# Editing a minibinder against a DUF2946 protein

A tyrosine stands out from a helix in the middle of this binding site, with an arginine one turn away, a tryptophan toward one edge and acidic residues toward another. The target is a DUF2946 domain-containing protein from Alphaproteobacteria, possibly just one domain of it, and the binder is a helical miniprotein of 87 residues.

Target sequence: MLLAVIAVAAAVWFWQPLRAYALTGASYGARVACSCRYVEGRPLGSCRDDFEPGMGLVHLSEDDQARSVTATFPLLSRQTAVFREGEGCVLERWEN

Starting binder: QIRIEIVKAFVEKLGASIRELPPSRIATLIGALLALIDVIEEYLAGELPPEKRERVAEIRRKVEELGLGLSREELMDFHDELVEILA

A model of the two together, with the target as the first chain:
């Protein structure tokens, strides 16, 4: 019983920092990559390499029809930034 | 508390990028700043006093108003204020 309580407390304790990192990194990556790709007109691969030492866990994908970039931390967070004329890149979906 | 420290690390990384990247990359830097503002307003709202939350909202408004006309100096000023807010 005591060990189970400790294990649950540890999981809850470490989940918050992991979620915070994943959420921040995905949001950062999505907006940065979207701005780089659609405002500056650079290839997505170049956008990733310029700004994100330590962002190796973030997967970037683009949807040219929607002019959006999705940044995914597997199992933890997914954020999408969409390019909009006159506004630049905005996060389309916010999930906690 | 740990949420603030994680976000603070990203804000510090942005400051290095502002200093190192050429002026042609301003749209990317503005995007990074707005992303961190989004995180602060949406994720850290419960951990910040209302006056700090209002300061962040004012930074967002100024950044959105200036858009691509934002200078590197202005961008660094906004970054420095975010660091102070999160301190």
């Amino acid at each position: 019983m005591l060990l189970a309580v400790i294990a649950v407390a540890a999981a809850v304790w470490f989940w918050q920092p992991l979620r915070a990192y994943a959420l921040t990194g995905a949001s950062y990556g999505a907006r940065v990559a979207c701005s780089c790709r659609y405002v500056e007109g650079r290839p997505l691969g170049s956008c990733r390499d310029d700004f994100e030492p330590g962002m190796g866990l973030v997967h970037l994908s683009e949807d040219d029809q929607a002019r959006s970039v999705t940044a995914t931390f597997p199992l933890l967070s997914r954020q999408t930034a969409v390019f909009r004329e006159g506004e630049g890149c905005v996060l389309e979906r916010w999930e906690n | 508390q740990i949420r603030i420290e994680i976000v603070k690390a990203f804000v510090e990384k942005l400051g290095a990028s502002i200093r190192e990247l050429p002026p042609s990359r301003i749209a990317t830097l503005i995007g990074a700043l707005l992303a961190l503002i989004d995180v602060i307003e949406e994720y850290l709202a419960g951990e910040l006093p209302p006056e700090k939350r209002e300061r962040v909202a004012e930074i967002r408004r100024k950044v959105e108003e200036l858009g691509l006309g934002l200078s590197r100096e202005e961008l660094m000023d906004f970054h420095d204020e975010l660091v102070e807010i999160l301190a």

All structures and effects here come from computation, with none measured at the bench. Each mutant makes one edit to the template, the best binder so far, and is compared with it.

1. What does leucine in place of Ala35 do? This alanine, in the binder's second helix, rests against the target's Tyr28 and Arg31. The result is a large predicted loss. The mutant cannot be placed reliably on the target, probably because the helices meet too closely here to admit a leucine.

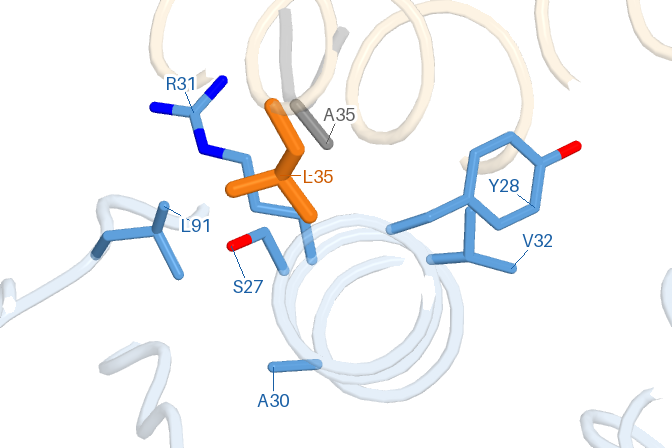
Leucine in place of Ala35, laid onto the template's pose near Tyr28 and Arg31, with the old side chain gray, the new one orange and target residues blue. Throughout, dashed lines are the polar contacts of just the one model drawn; some don't hold up in repeat predictions, and the text doesn't count them.

2. How about arginine in place of Ala35, facing the same Tyr28 and Arg31? Predicted affinity is far lower, and again no trustworthy pose emerges. Positive charge beside the target's Arg31 may hurt, but since neutral leucine fares badly too, bulk is the simpler explanation.

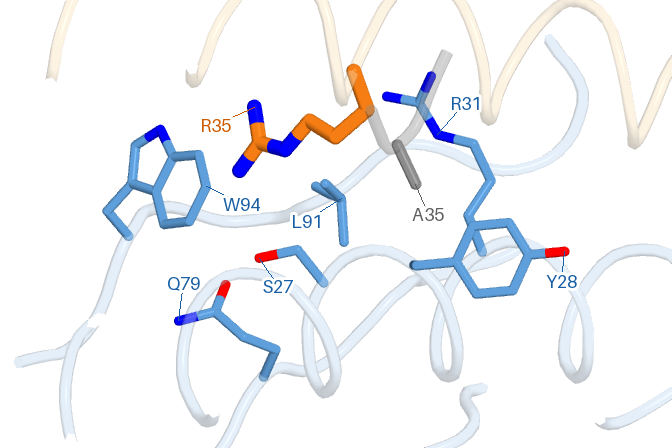
Arginine in place of Ala35, near the target's Tyr28, Arg31 and Trp94.

3. What happens with methionine in place of Phe10? From the binder's first helix, this ring covers the target's Tyr21, Thr24, Gly25, Tyr28 and Met55. The mutant is a poorer predicted binder, and its position on the target is uncertain. A slim, flexible chain probably fills this broad patch less well than a flat ring.

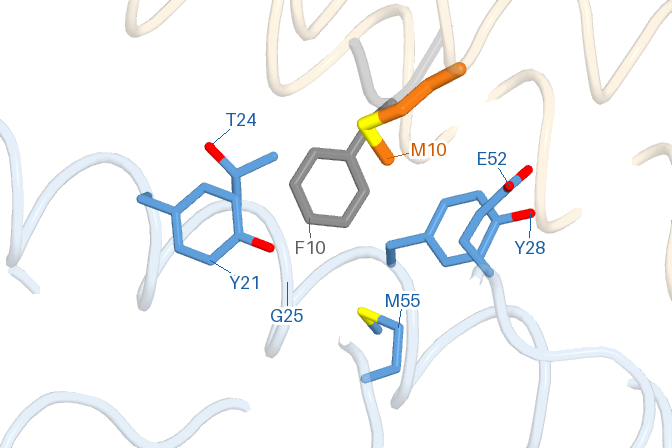
Methionine in place of Phe10, among the target's Tyr21, Thr24, Tyr28 and Met55.

4. What follows from proline in place of Glu42? The glutamate lies late in the binder's second helix, against the target's Trp94. This mutant comes out behind in the prediction, without a dependable pose. Proline lacks the backbone hydrogen that helical bonding needs, so it likely distorts this stretch.

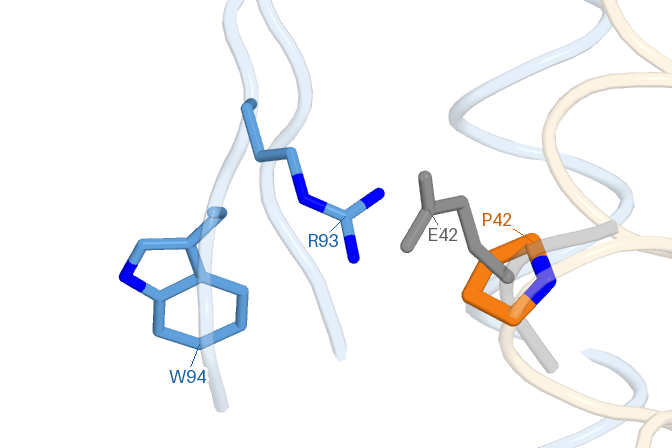
Proline in place of Glu42, beside the target's Arg93 and Trp94.

5. What about arginine in place of Leu21? The leucine sits in the loop between the binder's first two helices and makes no consistent contact with the target. The edit brings a large predicted gain and becomes part of the template. Arg21 forms salt bridges with the target's Asp50 and Glu52, lies against Asp50 and hydrogen-bonds to its backbone. Nearby, the binder's Ser17 gains a hydrogen bond to Glu52, while its Thr28 gives up one to Glu40 and settles against Ser35 and Cys36. The likely benefit is a positive charge brought within reach of an acidic patch.

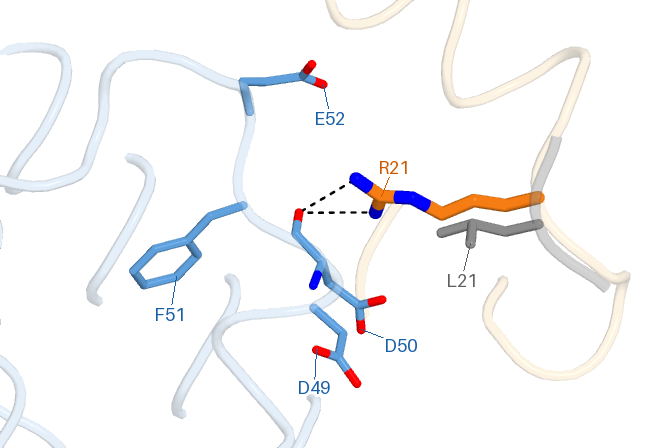
Arginine in place of Leu21, with the target's Asp49, Asp50, Phe51 and Glu52.

6. What comes of valine in place of Ala32? This second-helix alanine touches the target's Tyr28. The mutant falls far behind in the prediction, and no convincing complex forms. Valine branches right next to the backbone, which probably crowds the tyrosine and also suits a helix less well.

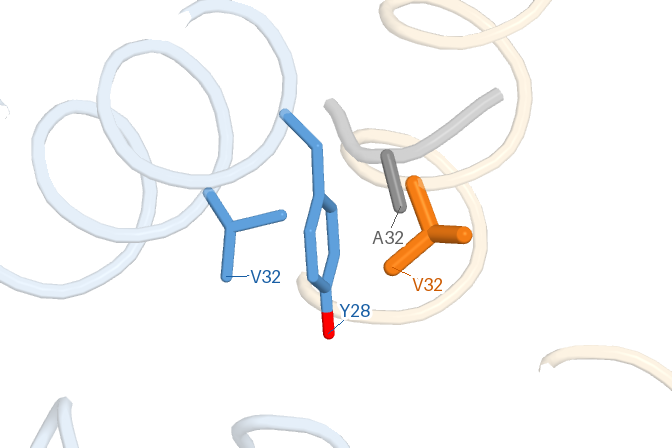
Valine in place of Ala32, facing the target's Tyr28 and Val32.

7. How does methionine in place of Leu34 fare? The leucine, also in the binder's second helix, leans on the target's Arg31. Predicted affinity is essentially unchanged, so the template keeps leucine. Methionine makes the same contact, suggesting that either side chain can cover the arginine's hydrocarbon stem.

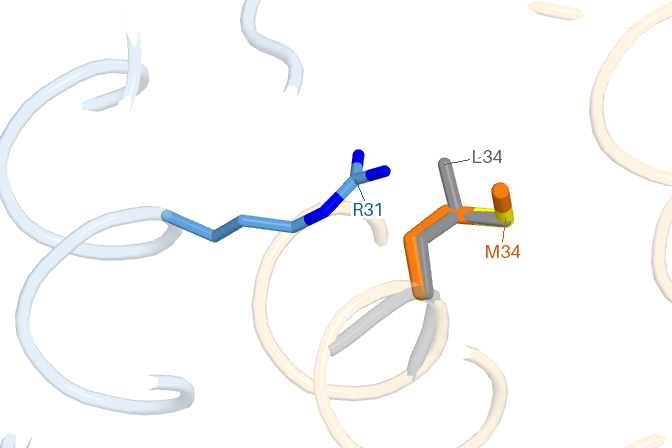
Methionine in place of Leu34, next to the target's Arg31.

8. And isoleucine in place of Ala32, against the target's Tyr28? The predicted loss is large, and the binding pose is left unresolved. Isoleucine shares valine's branching and adds a carbon, so both results point to a gap with little room beyond a methyl group.

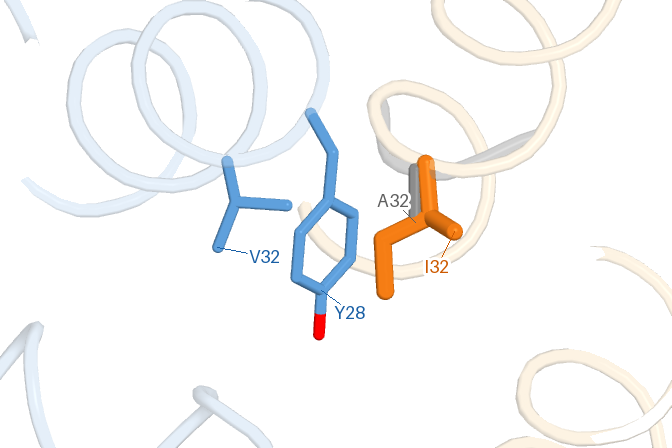
Isoleucine in place of Ala32, facing the target's Tyr28 and Val32.

9. What does phenylalanine in place of Ile2 do? At the start of the binder's first helix, the isoleucine meets the target's Pro17. The two designs are about level in the prediction, and the template stands. The ring also touches Pro17, and its extra surface apparently adds little.

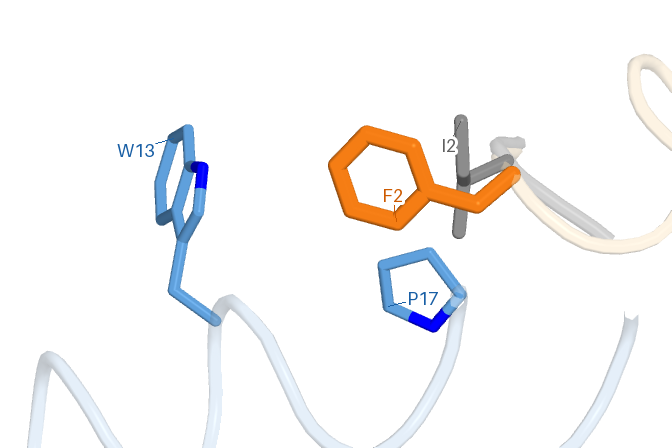
Phenylalanine in place of Ile2, near the target's Trp13 and Pro17.

10. What about proline in place of Ile2, opposite the same Pro17? This mutant is a better predicted binder and takes over as the template. The new proline only grazes the target's Pro17, so contacts do not explain the gain. Proline often suits the start of a helix, where its missing backbone hydrogen costs nothing, and it may steady this end.

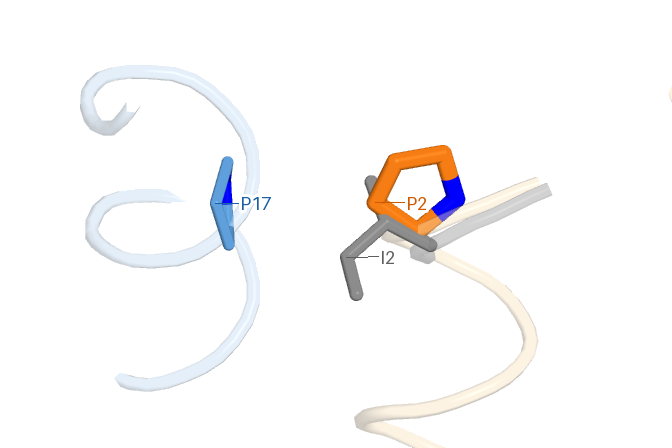
Proline in place of Ile2, opposite the target's Pro17.

11. What happens with alanine in place of Pro2, which just brushes the target's Pro17? Predicted affinity is lower, and proline stays. Alanine makes an equally faint contact, so proline's advantage seems to lie in its constrained backbone more than in being small.

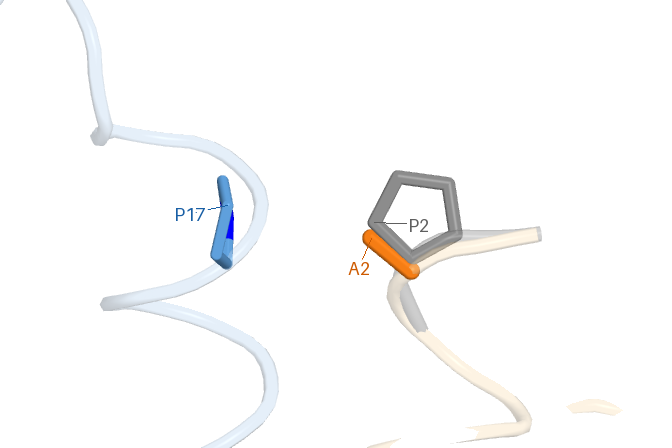
Alanine in place of Pro2, opposite the target's Pro17.

12. How does glutamine in place of Glu42 compare, against the target's Trp94? The prediction shows no real change, and the edit is not kept. Glutamine holds the same contact without the charge. Together with the proline result, this suggests that an intact helix matters more here than an acid.

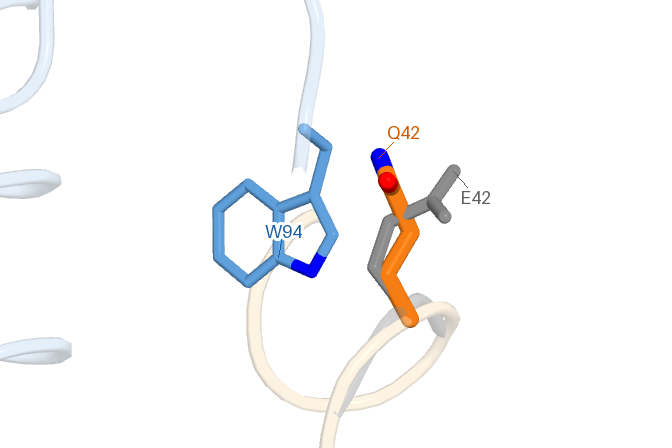
Glutamine in place of Glu42, beside the target's Trp94.

13. What follows from proline in place of Ala27? Near the start of the binder's second helix, this alanine touches the target's Val39 and Glu40. The mutant comes out ahead in the prediction and is the new template. Proline keeps both contacts. Elsewhere, the binder's Ala35 picks up contact with Tyr28 and its Asp38 with Trp94, while Phe10 loses touch with Gly25. Stiffening the first turn may help seat the whole helix.

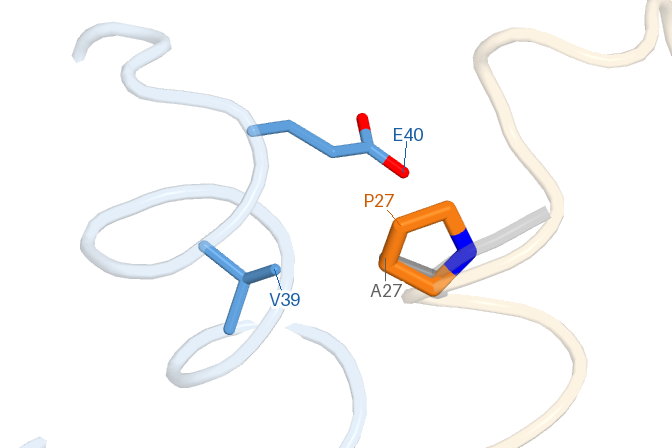
Proline in place of Ala27, by the target's Val39 and Glu40.

14. What comes of proline in place of Arg3? This arginine, early in the binder's first helix, lies against the target's Gln16 and Ala20. There is neither a predicted gain nor a loss to speak of, so arginine remains. Proline touches only Gln16, while the binder's Tyr43 adds contact with the target's Arg19. With Pro2 next door, further stiffening may offer little.

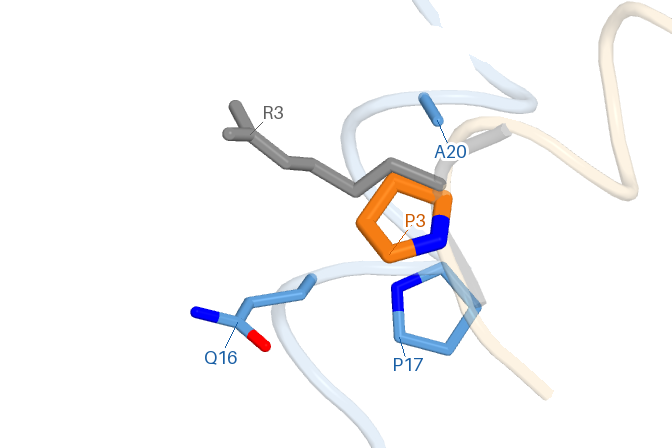
Proline in place of Arg3, near the target's Gln16, Pro17 and Ala20.

15. How about isoleucine in place of Leu34, which rests on the target's Arg31? The mutant is a poorer predicted binder. The Arg31 contact survives and the binder's Phe10 regains Gly25, so the contacts offer no clear cause. Since methionine is tolerated, isoleucine's branch beside the backbone may be what sits badly in this helix.

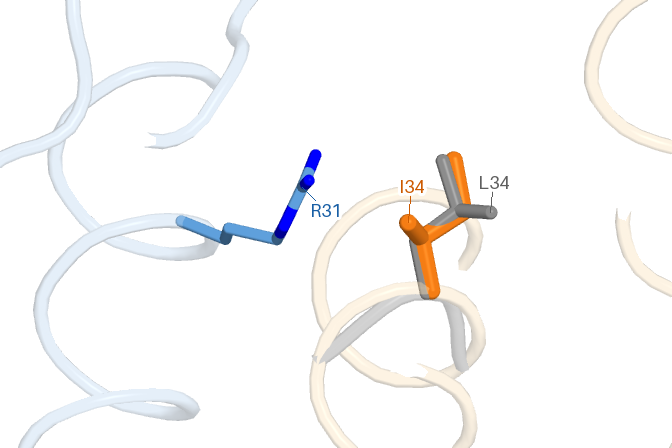
Isoleucine in place of Leu34, next to the target's Arg31.

16. What does lysine in place of Arg21 do? In the template, this loop arginine lies against the target's Asp50, hydrogen-bonds to its backbone and pairs with Glu52. The edit gives a predicted loss. Lysine makes just a salt bridge with Asp50. The binder's Arg25 gains a salt bridge with Glu40 but stops resting on Asp50, and hydrogen bonds vanish from the binder's Lys13 to the Pro53 backbone and from its Thr28 to Asp50. Charge alone seems insufficient, perhaps because arginine's broad tip can hold several partners at once.

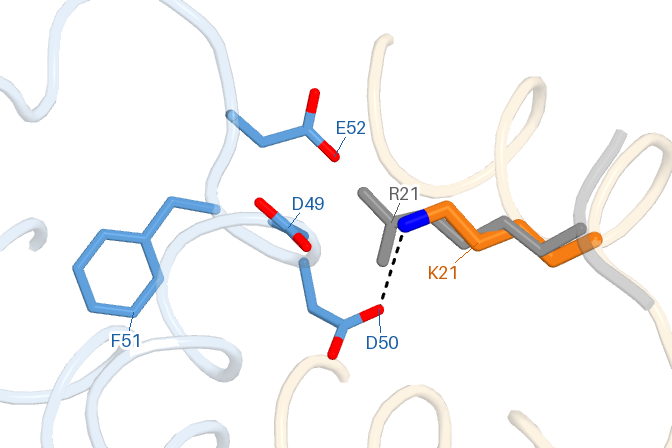
Lysine in place of Arg21, with the target's Asp50 and Glu52.

17. What happens with tryptophan in place of Phe10, which now touches the target's Tyr21, Thr24, Tyr28 and Met55? It comes out behind in the prediction. Tryptophan keeps all four contacts and adds Gly25, so lost contact is not the cause. With methionine also trailing, the patch appears to suit phenylalanine's particular size and shape.

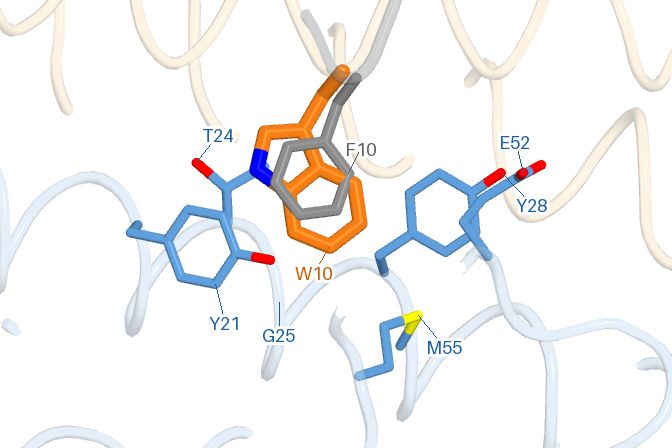
Tryptophan in place of Phe10, among the target's Tyr21, Thr24, Gly25, Tyr28 and Met55.

The best design is the template from mutant 13, with proline in place of Ile2, arginine in place of Leu21 and proline in place of Ala27. It is a far better predicted binder than the start, and its interface is modelled with confidence.

Final binder: QPRIEIVKAFVEKLGASIRERPPSRIPTLIGALLALIDVIEEYLAGELPPEKRERVAEIRRKVEELGLGLSREELMDFHDELVEILA

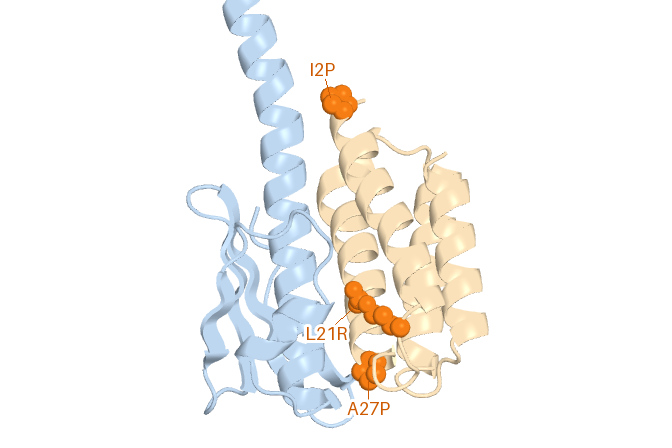
The final complex, with the target pale blue, the binder pale orange and the side chains that differ from the start as orange spheres.

For this target, the predictions favor a close fit around its Tyr28 and Arg31: alanine at binder positions 32 and 35, phenylalanine at 10, and leucine or methionine at 34. At the target's acidic Asp50 and Glu52, they favor arginine at binder position 21, the source of the largest predicted gain. Proline is preferred at the helix starts, positions 2 and 27, and either glutamate or glutamine serves at 42, against the target's Trp94. The binder's Ile6, Thr28, Asp38, Val39 and Tyr43 also carry the modelled interface, though no edit tests them.

The predictions argue against added bulk at binder positions 32 and 35, methionine or tryptophan at 10, isoleucine at 34, lysine as a stand-in for arginine at 21, and proline late in the second helix at 42.